Designing a minibinder against RadB

The target is the DNA repair and recombination protein RadB from Thermoplasma volcanium.

Target sequence: MMEEISLQEKIEKLPLGVACIDGLTNGGLEAGIITEIFGEGGSGKSNVCMLAACSALRLGKKVVFIDSEGFSSERFLSICKADNSKLKVIRVFSLDDQEVAITKFSKIIEKDASYGLFILDSFSEFFRLERTGDNQSRVIDFQRQLSLLSSIAAKRKIPVLITNQIYQDIANGDILPFGGYVVDHIMKAIYRLERLPDGRRKMTVMKHRSVKEGNSVEFRIVQDGISCEVKNGN

Starting binder sequence: MKRLRFFYPTLDRENAEKLAKRLREHGAKARVLIGDDGEYAVNVETPEGVLWLLDDDLSFIVDVEE

In silico complex, binder last:
Amino acid sequence: MMEEISLQEKIEKLPLGVACIDGLTNGGLEAGIITEIFGEGGSGKSNVCMLAACSALRLGKKVVFIDSEGFSSERFLSICKADNSKLKVIRVFSLDDQEVAITKFSKIIEKDASYGLFILDSFSEFFRLERTGDNQSRVIDFQRQLSLLSSIAAKRKIPVLITNQIYQDIANGDILPFGGYVVDHIMKAIYRLERLPDGRRKMTVMKHRSVKEGNSVEFRIVQDGISCEVKNGN
Amino acid sequence: MKRLRFFYPTLDRENAEKLAKRLREHGAKARVLIGDDGEYAVNVETPEGVLWLLDDDLSFIVDVEE
């Protein structure tokens, strides 16, 4: 793909509609790039994905949500009261299913400008679980899927949101996503989600093209989404 | 100089530490990681000029940094 870039062109962003997160992300999910959210189970990754989906639906955009994590329709409906007729949730059950889904929607989105968000929750689940045999095939699959996701984002200038598992270096405590930061040039925005002891969540900028690394916000997961109000009764 | 990066997921601790040690003996930088599911992994960085495929079945993710 070849494209001349205007230095005065405004970067489009999809806000989540959650003030603290939209502030942290400097306006929301950036169109044209892959945004990665990584964190432990229960840290709120799927809730952030559902809020992003709801935001795109409120703007009248089509959304594809590729699910390996057990998407809950009940949870989504508690978060999102917008018309959801433009949401496609595609449940996948294997690494092959995941690649087929990414490939299919890459072609669909190329031909349909009404798509406004592509979600993969999670990118790493089947790479982690399908540990049999042929590691060279798995490496090719990993790189191919990242290339397809990057192409989806760039060609139609839509945000692509993926979630990932968390690892910790046993020697020094450093935190890394599945695969490490080995593909940093592909992931242009990376955030960590973590659970705090009192039930709050913390979202931290790990990498961003324009936002300071280390910036963070705290929030609570509530019945209808996410609340930026972190102190009860104050 | 080009550097190759690998990620070896889904190991037990003993195998992760043995792999990391073997990789370091061949000139790689290797880090032993633990996932939130309790499984271990090894994150590897090695110069391309010292390319060594110790075991193709162990390498999972390859990246190149110039």

All structures and binding effects described here are computed, not measured.

What do D36K, D56H and V62Y do to the starting design?

Result: They are predicted to weaken binding greatly, leaving no reliable bound model. Binder Asp36 originally rests against target Glu40 and Ile166 and hydrogen-bonds to the backbones of Gly41 and Ile166. The other two positions only graze RadB, so Lys36 is the likeliest culprit, though it is not tested alone. The start remains the working design.

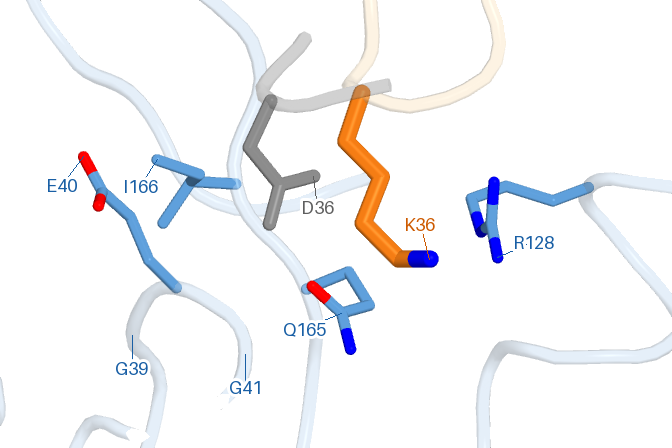
D36K near target Glu40, Gly41 and Ile166, with the old side chain gray, the new one orange and target residues blue. Each close-up shows one of several predicted models, with close polar atoms joined by dashes; a bond that most other predictions lack is treated as absent in the text.

How does a mutant with T10N, L33K and L58Y fare?

Result: It scores far below the start, with no dependable placement, and is dropped. Before the swaps, binder Thr10 contacts target Arg131, binder Leu58 brushes Asn135, and binder Leu33 nestles against Tyr167, Gln168, Asp169 and Leu176. Lysine's charge may suit that partly nonpolar patch poorly, but the three effects cannot be separated.

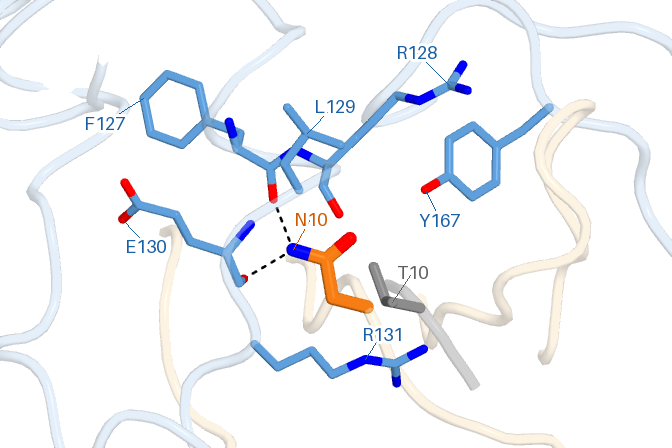
T10N near target Arg128, Arg131 and Tyr167.

What follows from R5E, F7E and T10E?

Result: A predicted gain, and this mutant becomes the working design. The binder gives up Phe7's packing on target Tyr167, Phe178 and Gly179, along with Thr10's hold on target Arg131, and none of the new glutamates makes a lasting contact. Instead the binder shifts, bringing its Arg13 and Glu17 onto target Ile170 and its Leu51 onto target Asn135. The benefit may come from this reseating, with no single swap identifiable as the cause.

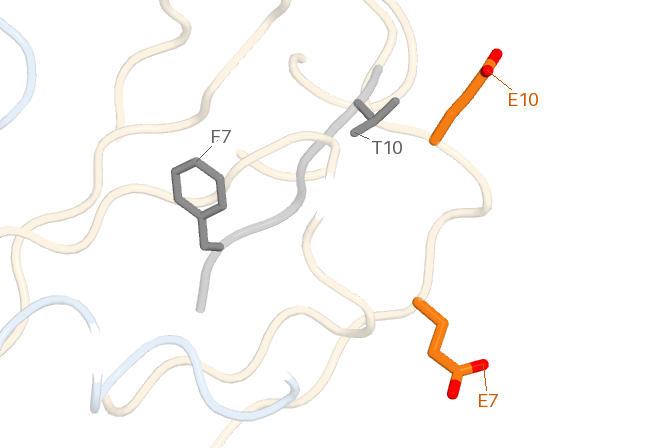
F7E and T10E, with the old binder laid onto the new pose.

Does F60Y change anything?

Result: It is predicted to strengthen binding slightly and is kept. Binder residue 60 only skims target Asn135 with or without the hydroxyl, so the contacts do not explain the difference.

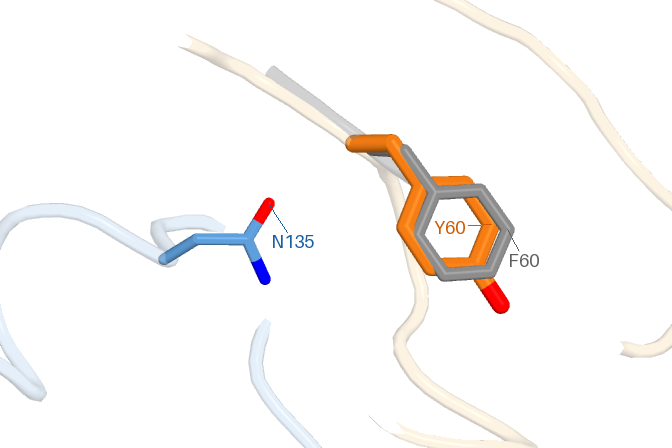
F60Y beside target Asn135.

What is the effect of H26N, in the binder's helix?

Result: The mutant is a poorer predicted binder, so His26 stays. Neither side chain holds a contact with RadB. Elsewhere, binder Leu54 leaves target Phe178 while hydrogen bonds form to target Gly179 and Arg131, so any cause seems indirect.

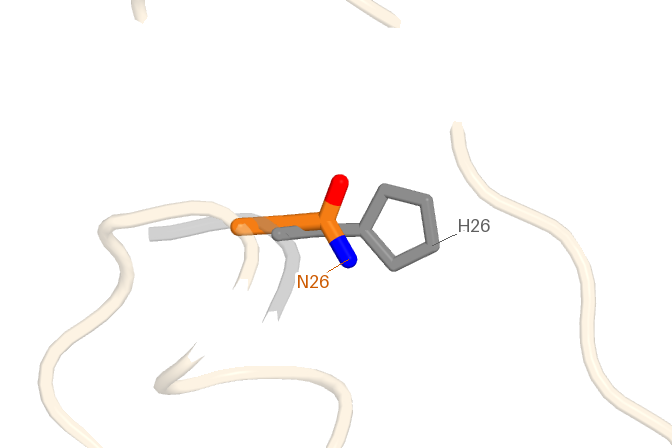
H26N, with no target residue close enough to draw.

How do D36W and L54D compare with the working design?

Result: They bring a large predicted loss, with no credible bound arrangement, and are discarded. A bulky tryptophan may not fit where binder Asp36 meets target Glu40, Gly41 and Ile166. Binder Leu54 lies against target Arg128, Arg138 and Phe178, packing that a charged aspartate would probably mimic poorly. Either swap could be responsible.

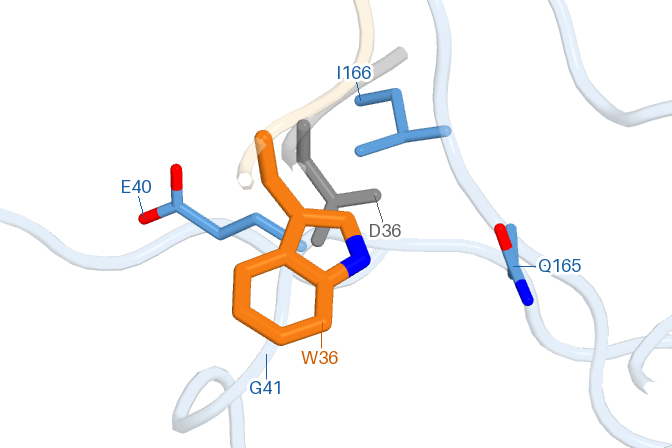
D36W near target Glu40, Gly41, Gln165 and Ile166.

What happens with W52D alone?

Result: It is predicted to be strongly deleterious and is not kept. Binder Trp52 spreads over target Tyr167, Leu176 and Phe178 through Gly180, and its backbone hydrogen-bonds to Arg138. Aspartate instead bonds to target Gln136, and the binder shifts, losing its Asp36 backbone bond to target Ile166. The broad ring appears to anchor the binder as a small acid cannot.

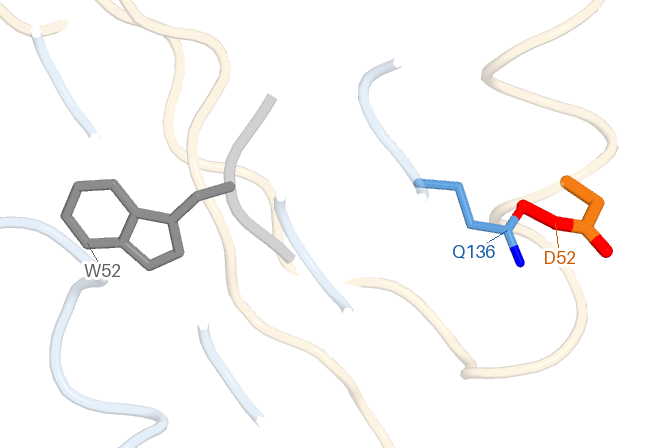
W52D near target Gln136, with the old binder laid onto the new pose.

And N43S, in the binder's third strand?

Result: This swap is predicted to be beneficial and joins the working design. Binder Asn43 grazes target Leu176, whereas serine makes no persistent contact. Binder Arg31 now settles on Leu176, while the binder's Trp52 leaves it and its Leu54 leaves target Arg138. A smaller side chain may let the neighbors rearrange favorably.

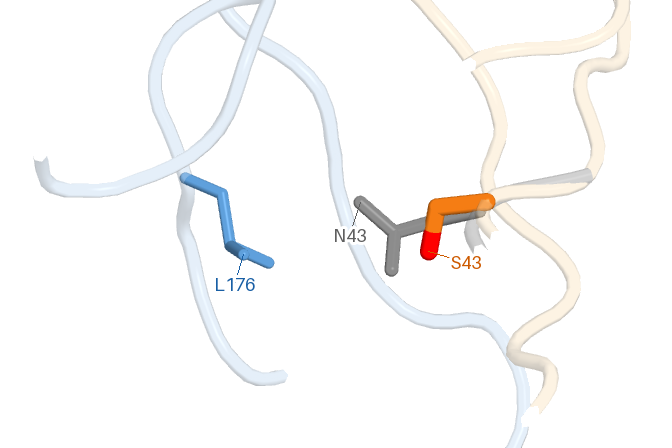
N43S near target Leu176.

What do L51A and Y60I do together?

Result: They are predicted to be neutral and are not adopted. Binder Leu51 presses on target Asn135, Gln136 and Val139, a surface alanine scarcely reaches, while binder residue 60 stays marginal. New packing by binder Glu48 on target Gln136 and Ile140 may offset the lost contacts.

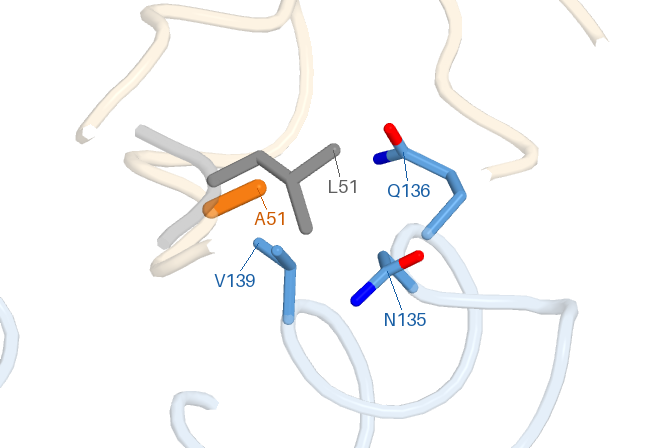
L51A near target Asn135, Gln136 and Val139.

What if L51A comes with E48Y and S59N instead?

Result: The mutant scores about level with the working design, which stands. Binder Tyr48 keeps a backbone hydrogen bond to target Gln143 and adds packing and a hydrogen bond to Gln136, perhaps making up for the shorter Ala51. Binder residue 59 loses only a glancing contact with target Asn135.

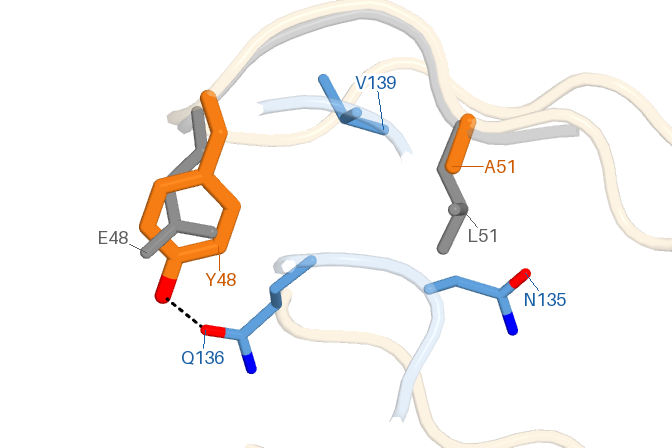
E48Y and L51A near target Asn135, Gln136 and Val139.

How does E48Y fare when paired with W52S?

Result: The pair is predicted to weaken binding sharply and is dropped. Of binder Trp52's packing on target Tyr167, Pro177, Phe178 and Gly179, serine retains only Phe178, and binder Tyr48 now hardly reaches RadB. Given the W52D result, losing the ring is the likelier cause.

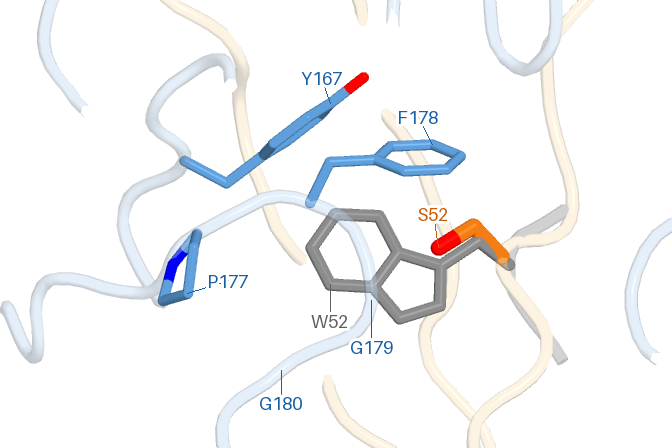
W52S near target Tyr167, Pro177, Phe178 and Gly179.

What does L51S do on its own?

Result: It makes a far poorer predicted binder that cannot be placed reliably, so binder Leu51 stays against target Asn135, Gln136 and Val139. Since alanine is tolerated, lost bulk seems an incomplete explanation, and a polar hydroxyl may be unwelcome beside Val139. Alanine, however, is only tested alongside swaps that could mask a cost.

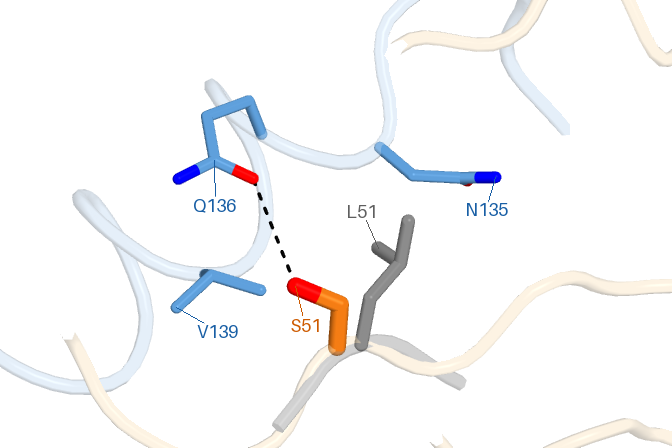
L51S near target Asn135, Gln136 and Val139.

What comes of the loop swaps D56G and E65V?

Result: The mutant scores above the working design and replaces it. Binder Asp56 has a salt bridge, packing and a backbone hydrogen bond with target Arg131, which glycine only brushes. However, binder Asp55 now makes a backbone hydrogen bond to Arg131, and binder Leu54 regains target Arg138. Glycine's flexibility may let the loop settle better. Binder residue 65 has no stable contact in either form, but its contribution cannot be excluded.

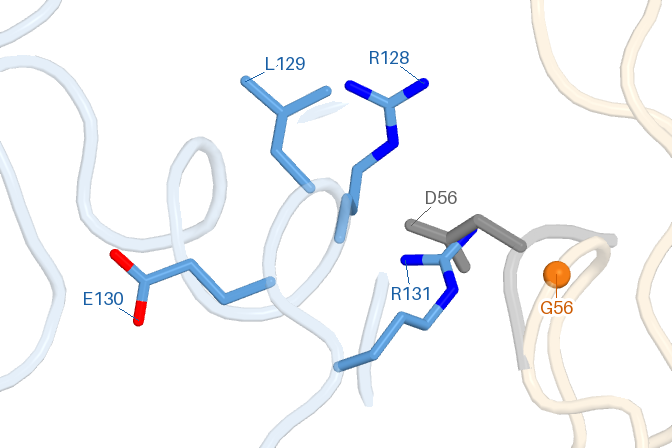
D56G near target Arg128 through Arg131.

What is the outcome of E7F, G56N and V65E?

Result: A large predicted loss, and the working design is unchanged. Binder Phe7 again lies on target Tyr167, Phe178 and Gly179, plus Gly180, while binder Asn56 and Glu65 make no lasting contact. The binder shifts, losing Glu17's packing on target Ile170, Leu51's on target Asn135 and Asp36's backbone bond to target Ile166. Phe7 may compete with binder Trp52 for one surface, though the other swaps may also matter.

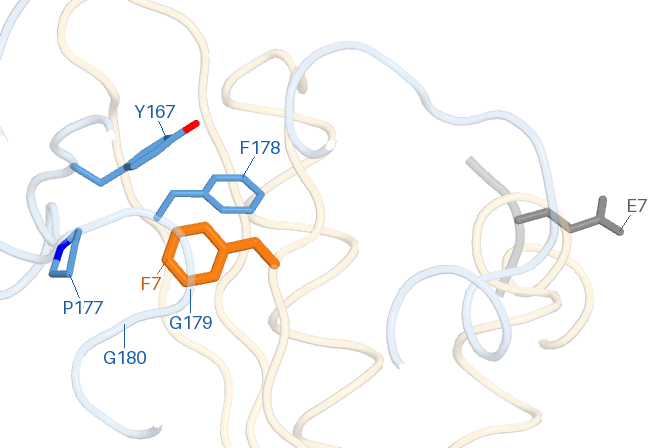
E7F near target Tyr167 and Pro177 through Gly180, with the old binder laid onto the new pose.

The best design overall carries R5E, F7E, T10E, N43S, D56G, F60Y and E65V. It is a far better predicted binder than the start, with an interface modelled at moderate confidence.

Final binder sequence: MKRLEFEYPELDRENAEKLAKRLREHGAKARVLIGDDGEYAVSVETPEGVLWLLDGDLSYIVDVVE

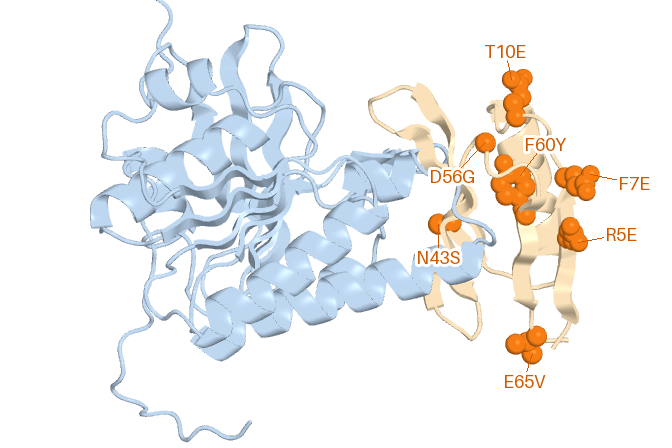
The final complex, with the target pale blue, the binder pale orange and side chains that differ from the start as orange spheres.

The predictions favor a binder whose Val32, Ile34 and Asp36 pair backbone to backbone with target Ile170, Gln168 and Ile166, with its helix also resting on Ile170. They favor a large aromatic at binder position 52 over target Tyr167, Phe178 and Gly179, a nonpolar residue at 51 beside target Val139 and, less certainly, leucines at 33 and 54 and aspartate at 36. Complementary charges complete the modelled interface: binder Arg31 meets target Asp169 and Asp174, binder Asp37 meets Arg128, and binder Asp57 meets Arg131 and Arg138. Small residues appear to suit binder position 43 and possibly 56.

The predictions most clearly disfavor small polar residues at binder positions 51 and 52, and they also disfavor asparagine at 26. Evidence from combined swaps further argues against charge at 33 or 54, long or bulky side chains at 36, and a competing aromatic at 7.